Editing a nanobody against a bacterial DUF7689 protein

The surface this nanobody covers on its target, a bacterial DUF7689 domain-containing protein, has three parts. There is a helical stretch near the N-terminus with several hydrophobic side chains, a loop carrying a phenylalanine between two charged residues, and a set of strands that mix nonpolar and charged groups.

Target sequence: MESLVEVFGGLDYEPCGNNGLESGFEKIALYERDGRFEHAALQTSTGRWRSKMGEGPVIEHPSPESLADGMYGNPTILMRRRRG

Starting nanobody: EVQLVESGGGLVQPGGSLRLSCAASGRIDNILVMGWYRQAPGKGRELVAGIASTSSSTGYADSVKGRFTISRDNAKNTLYLQMNSLRPEDTAVYYCAFFRLNTDGPDPYIETYWGQGTLVTVSS

Every structure and outcome here is a computed prediction, untested by experiment. Residues are numbered sequentially along each chain, not by an antibody scheme. Each design edits the best nanobody so far, called the working design, whose binding loops are CDR1, CDR2 and CDR3.

1. Y109N replaces a CDR3 tyrosine that lies against target Arg50, Ser51, Lys52 and Val58. The predicted verdict is an equivalent binder, and the edit is not kept. Asn109 retains only target Arg50, while binder Arg45 gains a backbone hydrogen bond to target Arg36. The ring's broad contact seems dispensable.

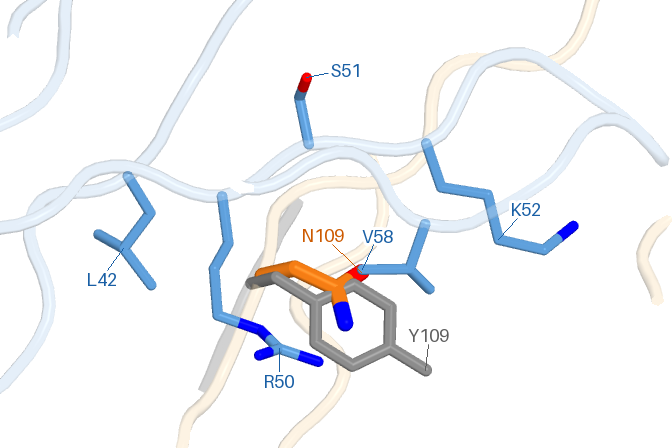
Y109N, with the old side chain gray, the new one orange, and target Arg50, Ser51, Lys52 and Val58 blue. Throughout, dashed lines are the polar contacts of just the one model drawn; the discussion ignores those that don't recur across predictions.

2. F99D puts an acid in place of a CDR3 phenylalanine that touches target Phe37. Judged against the working design, it is predicted to diminish binding and is dropped. The model finds no reliable pose, plausibly because a short, charged side chain is a poor partner for an aromatic ring.

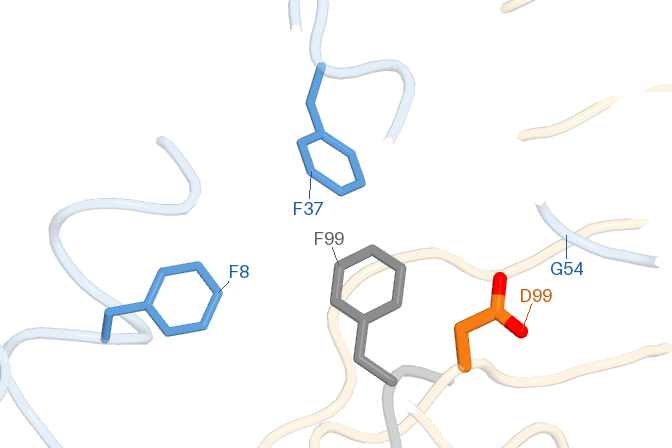
F99D beside target Phe8, Phe37 and Gly54.

3. L32M+S57A changes a CDR1 leucine that grazes target Leu11 and a CDR2 serine that hydrogen-bonds to the backbone of target Glu6. Predicted affinity is higher, and this becomes the working design. Met32 packs against target Leu11 and Tyr13, while Ala57 only brushes the helix. Methionine's longer reach may be the reason, though the two edits are not separated.

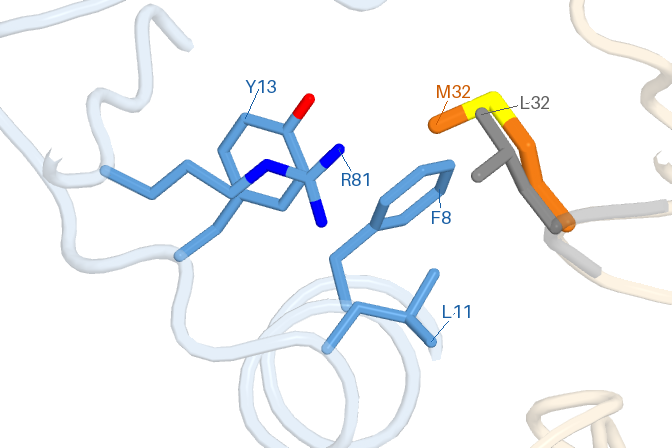
L32M among target Phe8, Leu11, Tyr13 and Arg81.

4. S55I+G59W alters CDR2, where Ser55 hydrogen-bonds to the backbone of target Gly10 and Gly59 skims target Ser3, Glu6 and Val7. The model expects binding to hold, and neither edit is kept. Trp59 rests on target Ser3 and Glu6, hydrogen-bonding to the latter, but Ile55 has no lasting contact. Gain and loss may cancel.

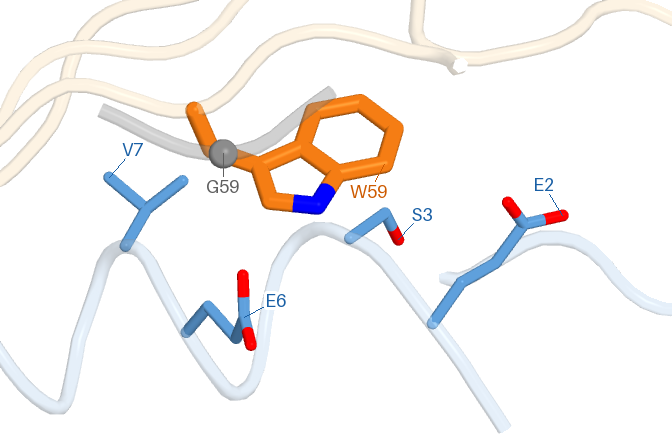
G59W beside target Ser3, Glu6 and Val7.

5. V33T+F99R edits CDR1 Val33, which touches target Val7 and Phe8, and binder Phe99, now against target Phe8 and Ala40. As modeled, the pair appears to impair binding severely and is discarded. No dependable pose emerges. A hydroxyl and a charge probably suit this nonpolar patch poorly, but either could dominate the loss.

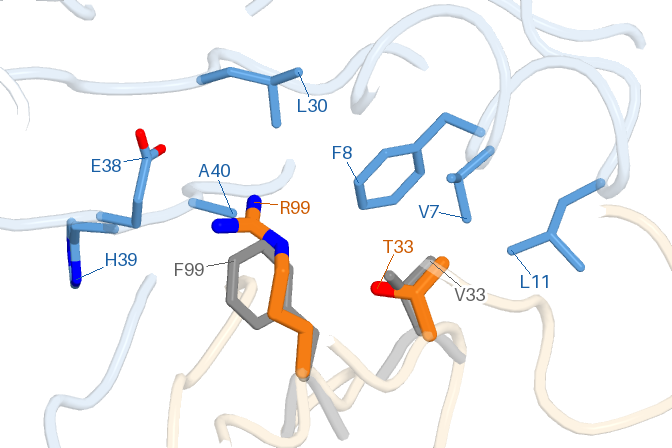
V33T+F99R laid onto the earlier design's pose, near target Val7, Phe8 and Ala40.

6. P108V replaces a CDR3 proline resting on target Leu42. Swapped into the working design, it impairs predicted binding, so proline stays. The new pose is uncertain. Since valine is also nonpolar, what matters may be the way proline's ring shapes the loop.

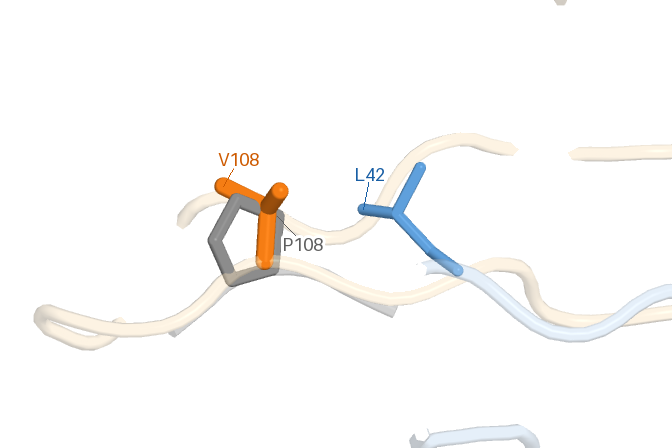
P108V beside target Leu42.

7. A52V enlarges a CDR2 alanine that sits against target Leu11. The computed verdict is a greatly impaired binder, and the edit is dropped. The model cannot place this design with confidence. There may be no room for two more methyl groups against the helix.

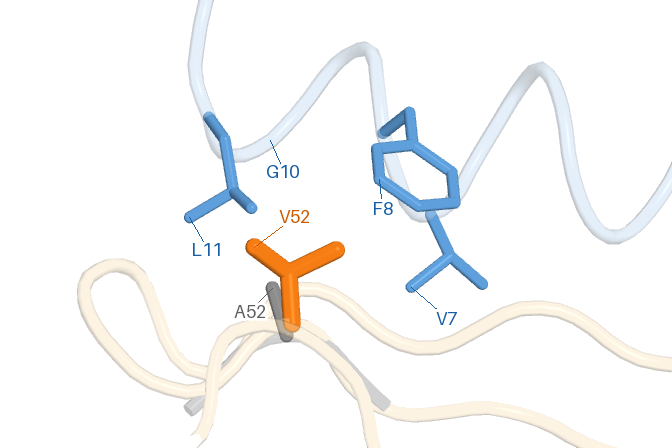
A52V laid onto the earlier design's pose, near target Val7, Phe8, Gly10 and Leu11.

8. A52F offers target Leu11 an aromatic ring in place of the same alanine. Compared with the working design, it is predicted to bind far more weakly and is also dropped. Again no pose is convincing. Two larger hydrophobic residues have now fared badly, which suggests a size limit.

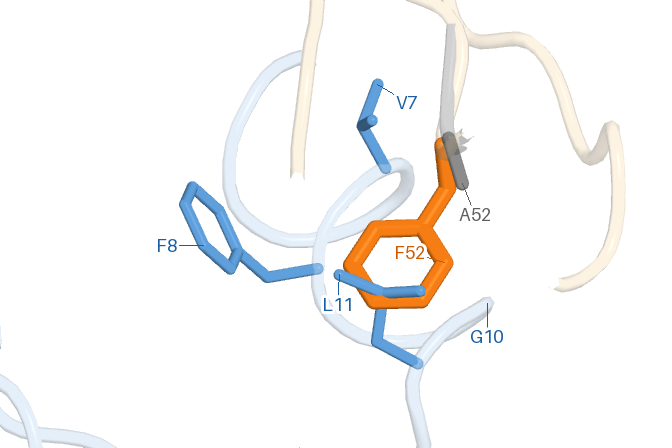
A52F laid onto the earlier design's pose, near target Val7, Phe8, Gly10 and Leu11.

9. A52G+D107N removes the methyl group facing target Leu11 and neutralizes CDR3 Asp107, which touches target Thr44 and hydrogen-bonds with target Ser45 and Arg50. Predicted affinity is lower, so neither edit is kept. Without a trustworthy pose, the cause could be lost packing, lost charge or both.

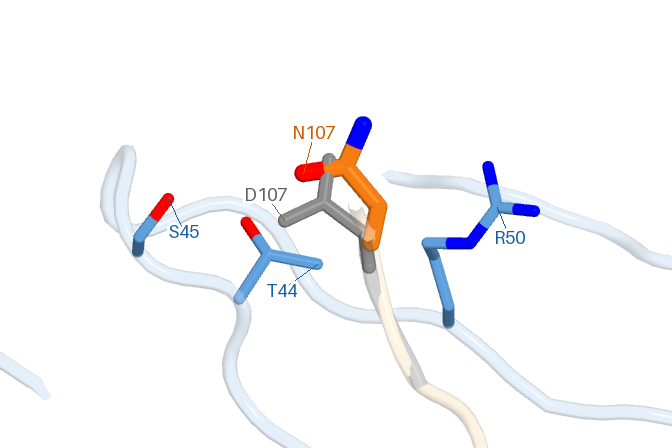
D107N beside target Thr44, Ser45 and Arg50.

10. Y109V returns to the tyrosine spanning target Arg50, Ser51, Lys52 and Val58. The model expects binding to stay level, and tyrosine remains. Val109 still touches target Arg50 and Val58, though CDR3 loses backbone hydrogen bonds to target Arg50 and Lys52. As with asparagine, a smaller residue seems sufficient.

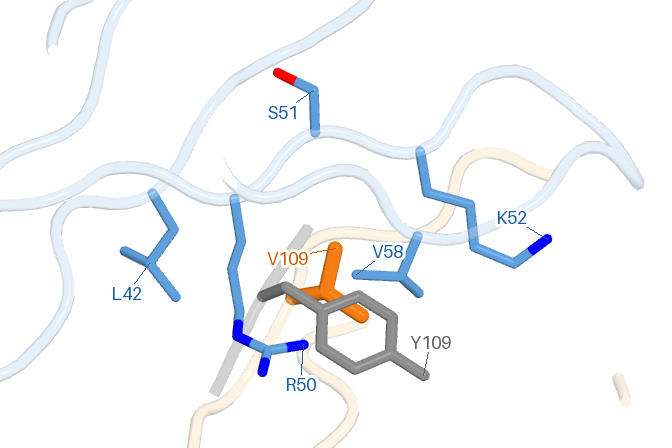
Y109V beside target Arg50, Ser51, Lys52 and Val58.

11. T112V edits a CDR3 threonine that touches target Met53 and pairs its backbone with target Lys52 and Gly54. In the model it appears to enhance binding, and it is carried forward. Val112 meets target Phe37, while CDR3 gives up backbone hydrogen bonds along the strand. Trading a hydroxyl for a methyl probably favors packing on that ring enough to compensate.

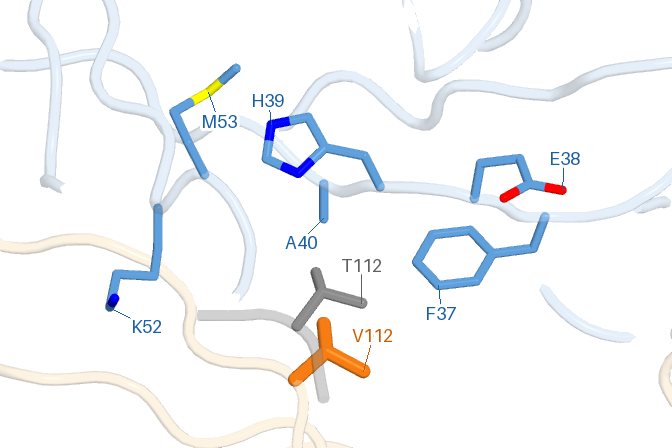
T112V among target Phe37, Lys52 and Met53.

12. E111N shortens and neutralizes a CDR3 glutamate that currently has no stable target contact. Placed in the working design, it boosts predicted binding greatly and is kept. Asn111 lies against target Lys52, and binder Val33 takes over from Met32 in touching target Leu11. The shorter amide may fit better, although these modest shifts do not explain so large a gain.

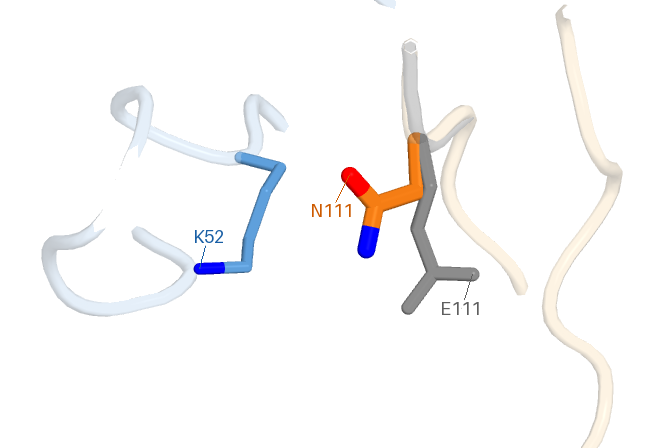
E111N beside target Lys52.

13. G50K+S55P changes CDR2 Gly50, which grazes target Val7, and the serine bonded to the backbone of target Gly10. The predicted verdict is a much poorer binder, and both edits are discarded. No reliable pose is found. Lysine may bury a charge against the helix, or proline may distort the loop.

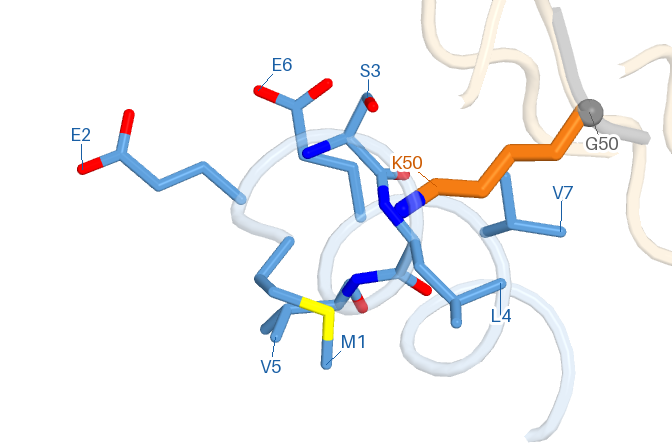
G50K laid onto the earlier design's pose, near target Ser3, Leu4, Glu6 and Val7.

14. G50V changes only that glycine next to target Val7. The model expects binding to fall, so the edit is dropped. Val50 packs against target Ser3, Leu4 and Val7, but the losses include binder Val33 on target Leu11 and binder Tyr37 on target Phe37. A side chain branching close to the backbone may nudge its neighbors out of place.

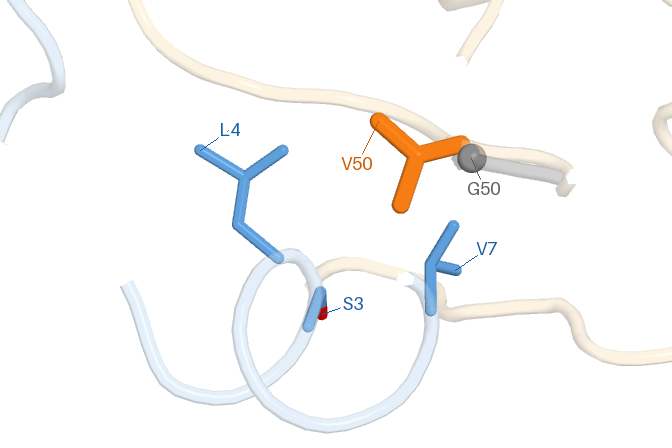
G50V beside target Ser3, Leu4 and Val7.

15. M32L+D107N reverts the methionine touching target Tyr13 and neutralizes the aspartate contacting target Thr44, Ser45 and Arg50, near target Glu60. Predicted affinity is far lower, and the pair is dropped. Leu32 touches target Leu11 instead of Tyr13, and Asn107 keeps only target Arg50. These losses seem to outweigh any relief of repulsion from target Glu60, though neither edit can be blamed alone.

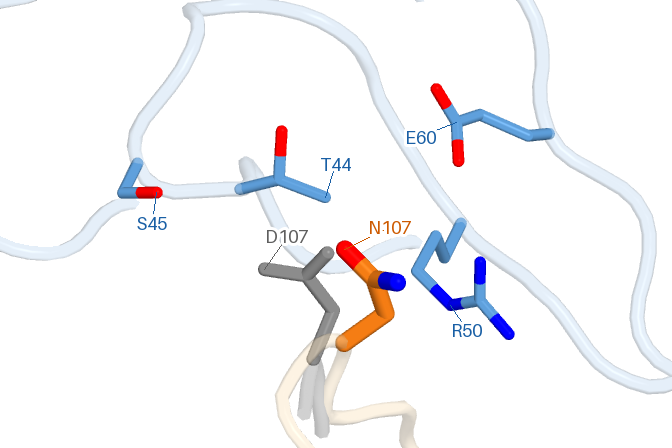
D107N among target Thr44, Ser45, Arg50 and Glu60.

16. F99L replaces the ring now touching target Phe8 and Phe37. For this edit, binding is expected to fall sharply, so phenylalanine stays. Leu99 reaches both partners, but binder Ile110 loses target Ile28, and target Leu11 passes from binder Val33 back to Met32. Together with the charged replacements, this suggests that the site favors an aromatic ring over hydrophobicity alone.

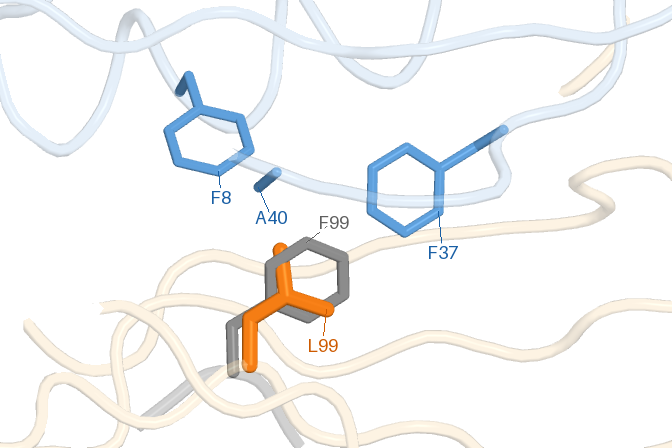
F99L among target Phe8, Phe37 and Ala40.

17. S55G+A57S removes the serine bonded to target Gly10 and reverts the alanine brushing target Glu6, Val7 and Gly10. As modeled, the pair appears to leave binding about the same and is not adopted. Ser57 regains its bond to the backbone of target Glu6. Gly55 loses contact, but binder Thr54 and Ser56 now hydrogen-bond to target Gly10, perhaps covering for it.

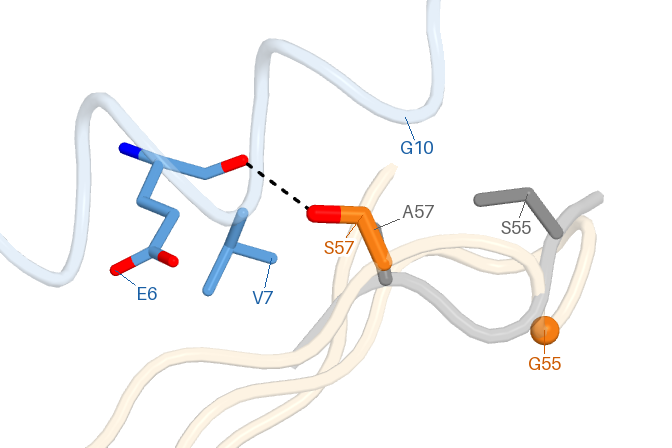
S55G+A57S beside target Glu6, Val7 and Gly10.

18. G50M+R100K edits the glycine grazing target Val7 and a CDR3 arginine with no persistent target contact. Swapped into the working design, the pair improves predicted binding and is kept. Met50 bridges target Val7 and Phe37, and binder Arg45 gains a salt bridge to target Glu38. Lys100 has no steady partner, so flexible, unbranched methionine is the likelier contributor, though it is not tested alone.

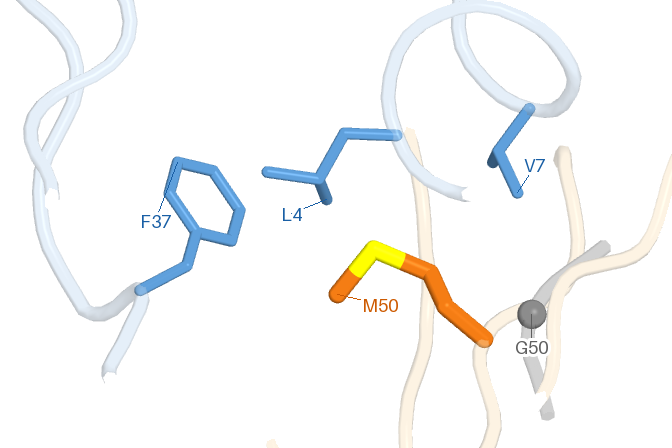
G50M among target Leu4, Val7 and Phe37.

The best design overall is L32M+G50M+S57A+R100K+E111N+T112V. It is predicted to bind far better than the starting nanobody, with a confidently modeled interface.

Final sequence: EVQLVESGGGLVQPGGSLRLSCAASGRIDNIMVMGWYRQAPGKGRELVAMIASTSSATGYADSVKGRFTISRDNAKNTLYLQMNSLRPEDTAVYYCAFFKLNTDGPDPYINVYWGQGTLVTVSS

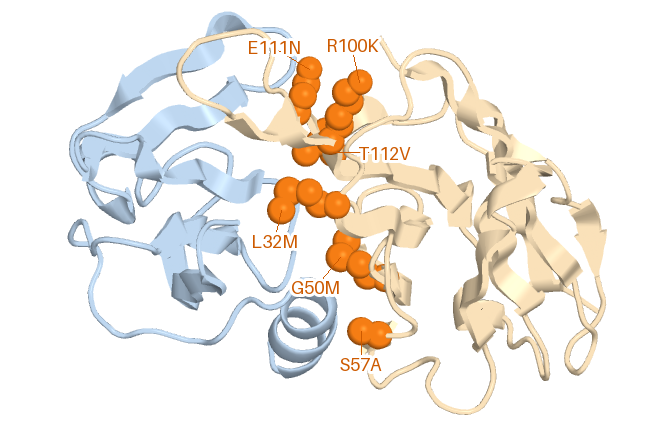
The final complex, with the target pale blue, the binder pale orange and the changed side chains as orange spheres.

The predictions favor a well-fitted nonpolar surface over the target's Val7, Phe8, Leu11, Tyr13 and Phe37. On the binder, that means an aromatic Phe99, a small Ala52 and valine over threonine at 112, alongside Val33. Methionines at 32 and 50 extend this surface, though each arrives with a second edit.

Along the target's strands, the predictions favor binder Pro108 on target Leu42 and a short, neutral Asn111 beside target Lys52. Binder Asp107 is probably worth keeping, on the evidence of paired edits. Binder position 109 tolerates smaller residues, and 55, 57 and 59 allow some variation.

The changes to avoid are charge or loss of the ring at 99, bulk at 52, and valine or possibly lysine at 50. In these models, the size and shape of a side chain seem a better guide than how many target residues it touches.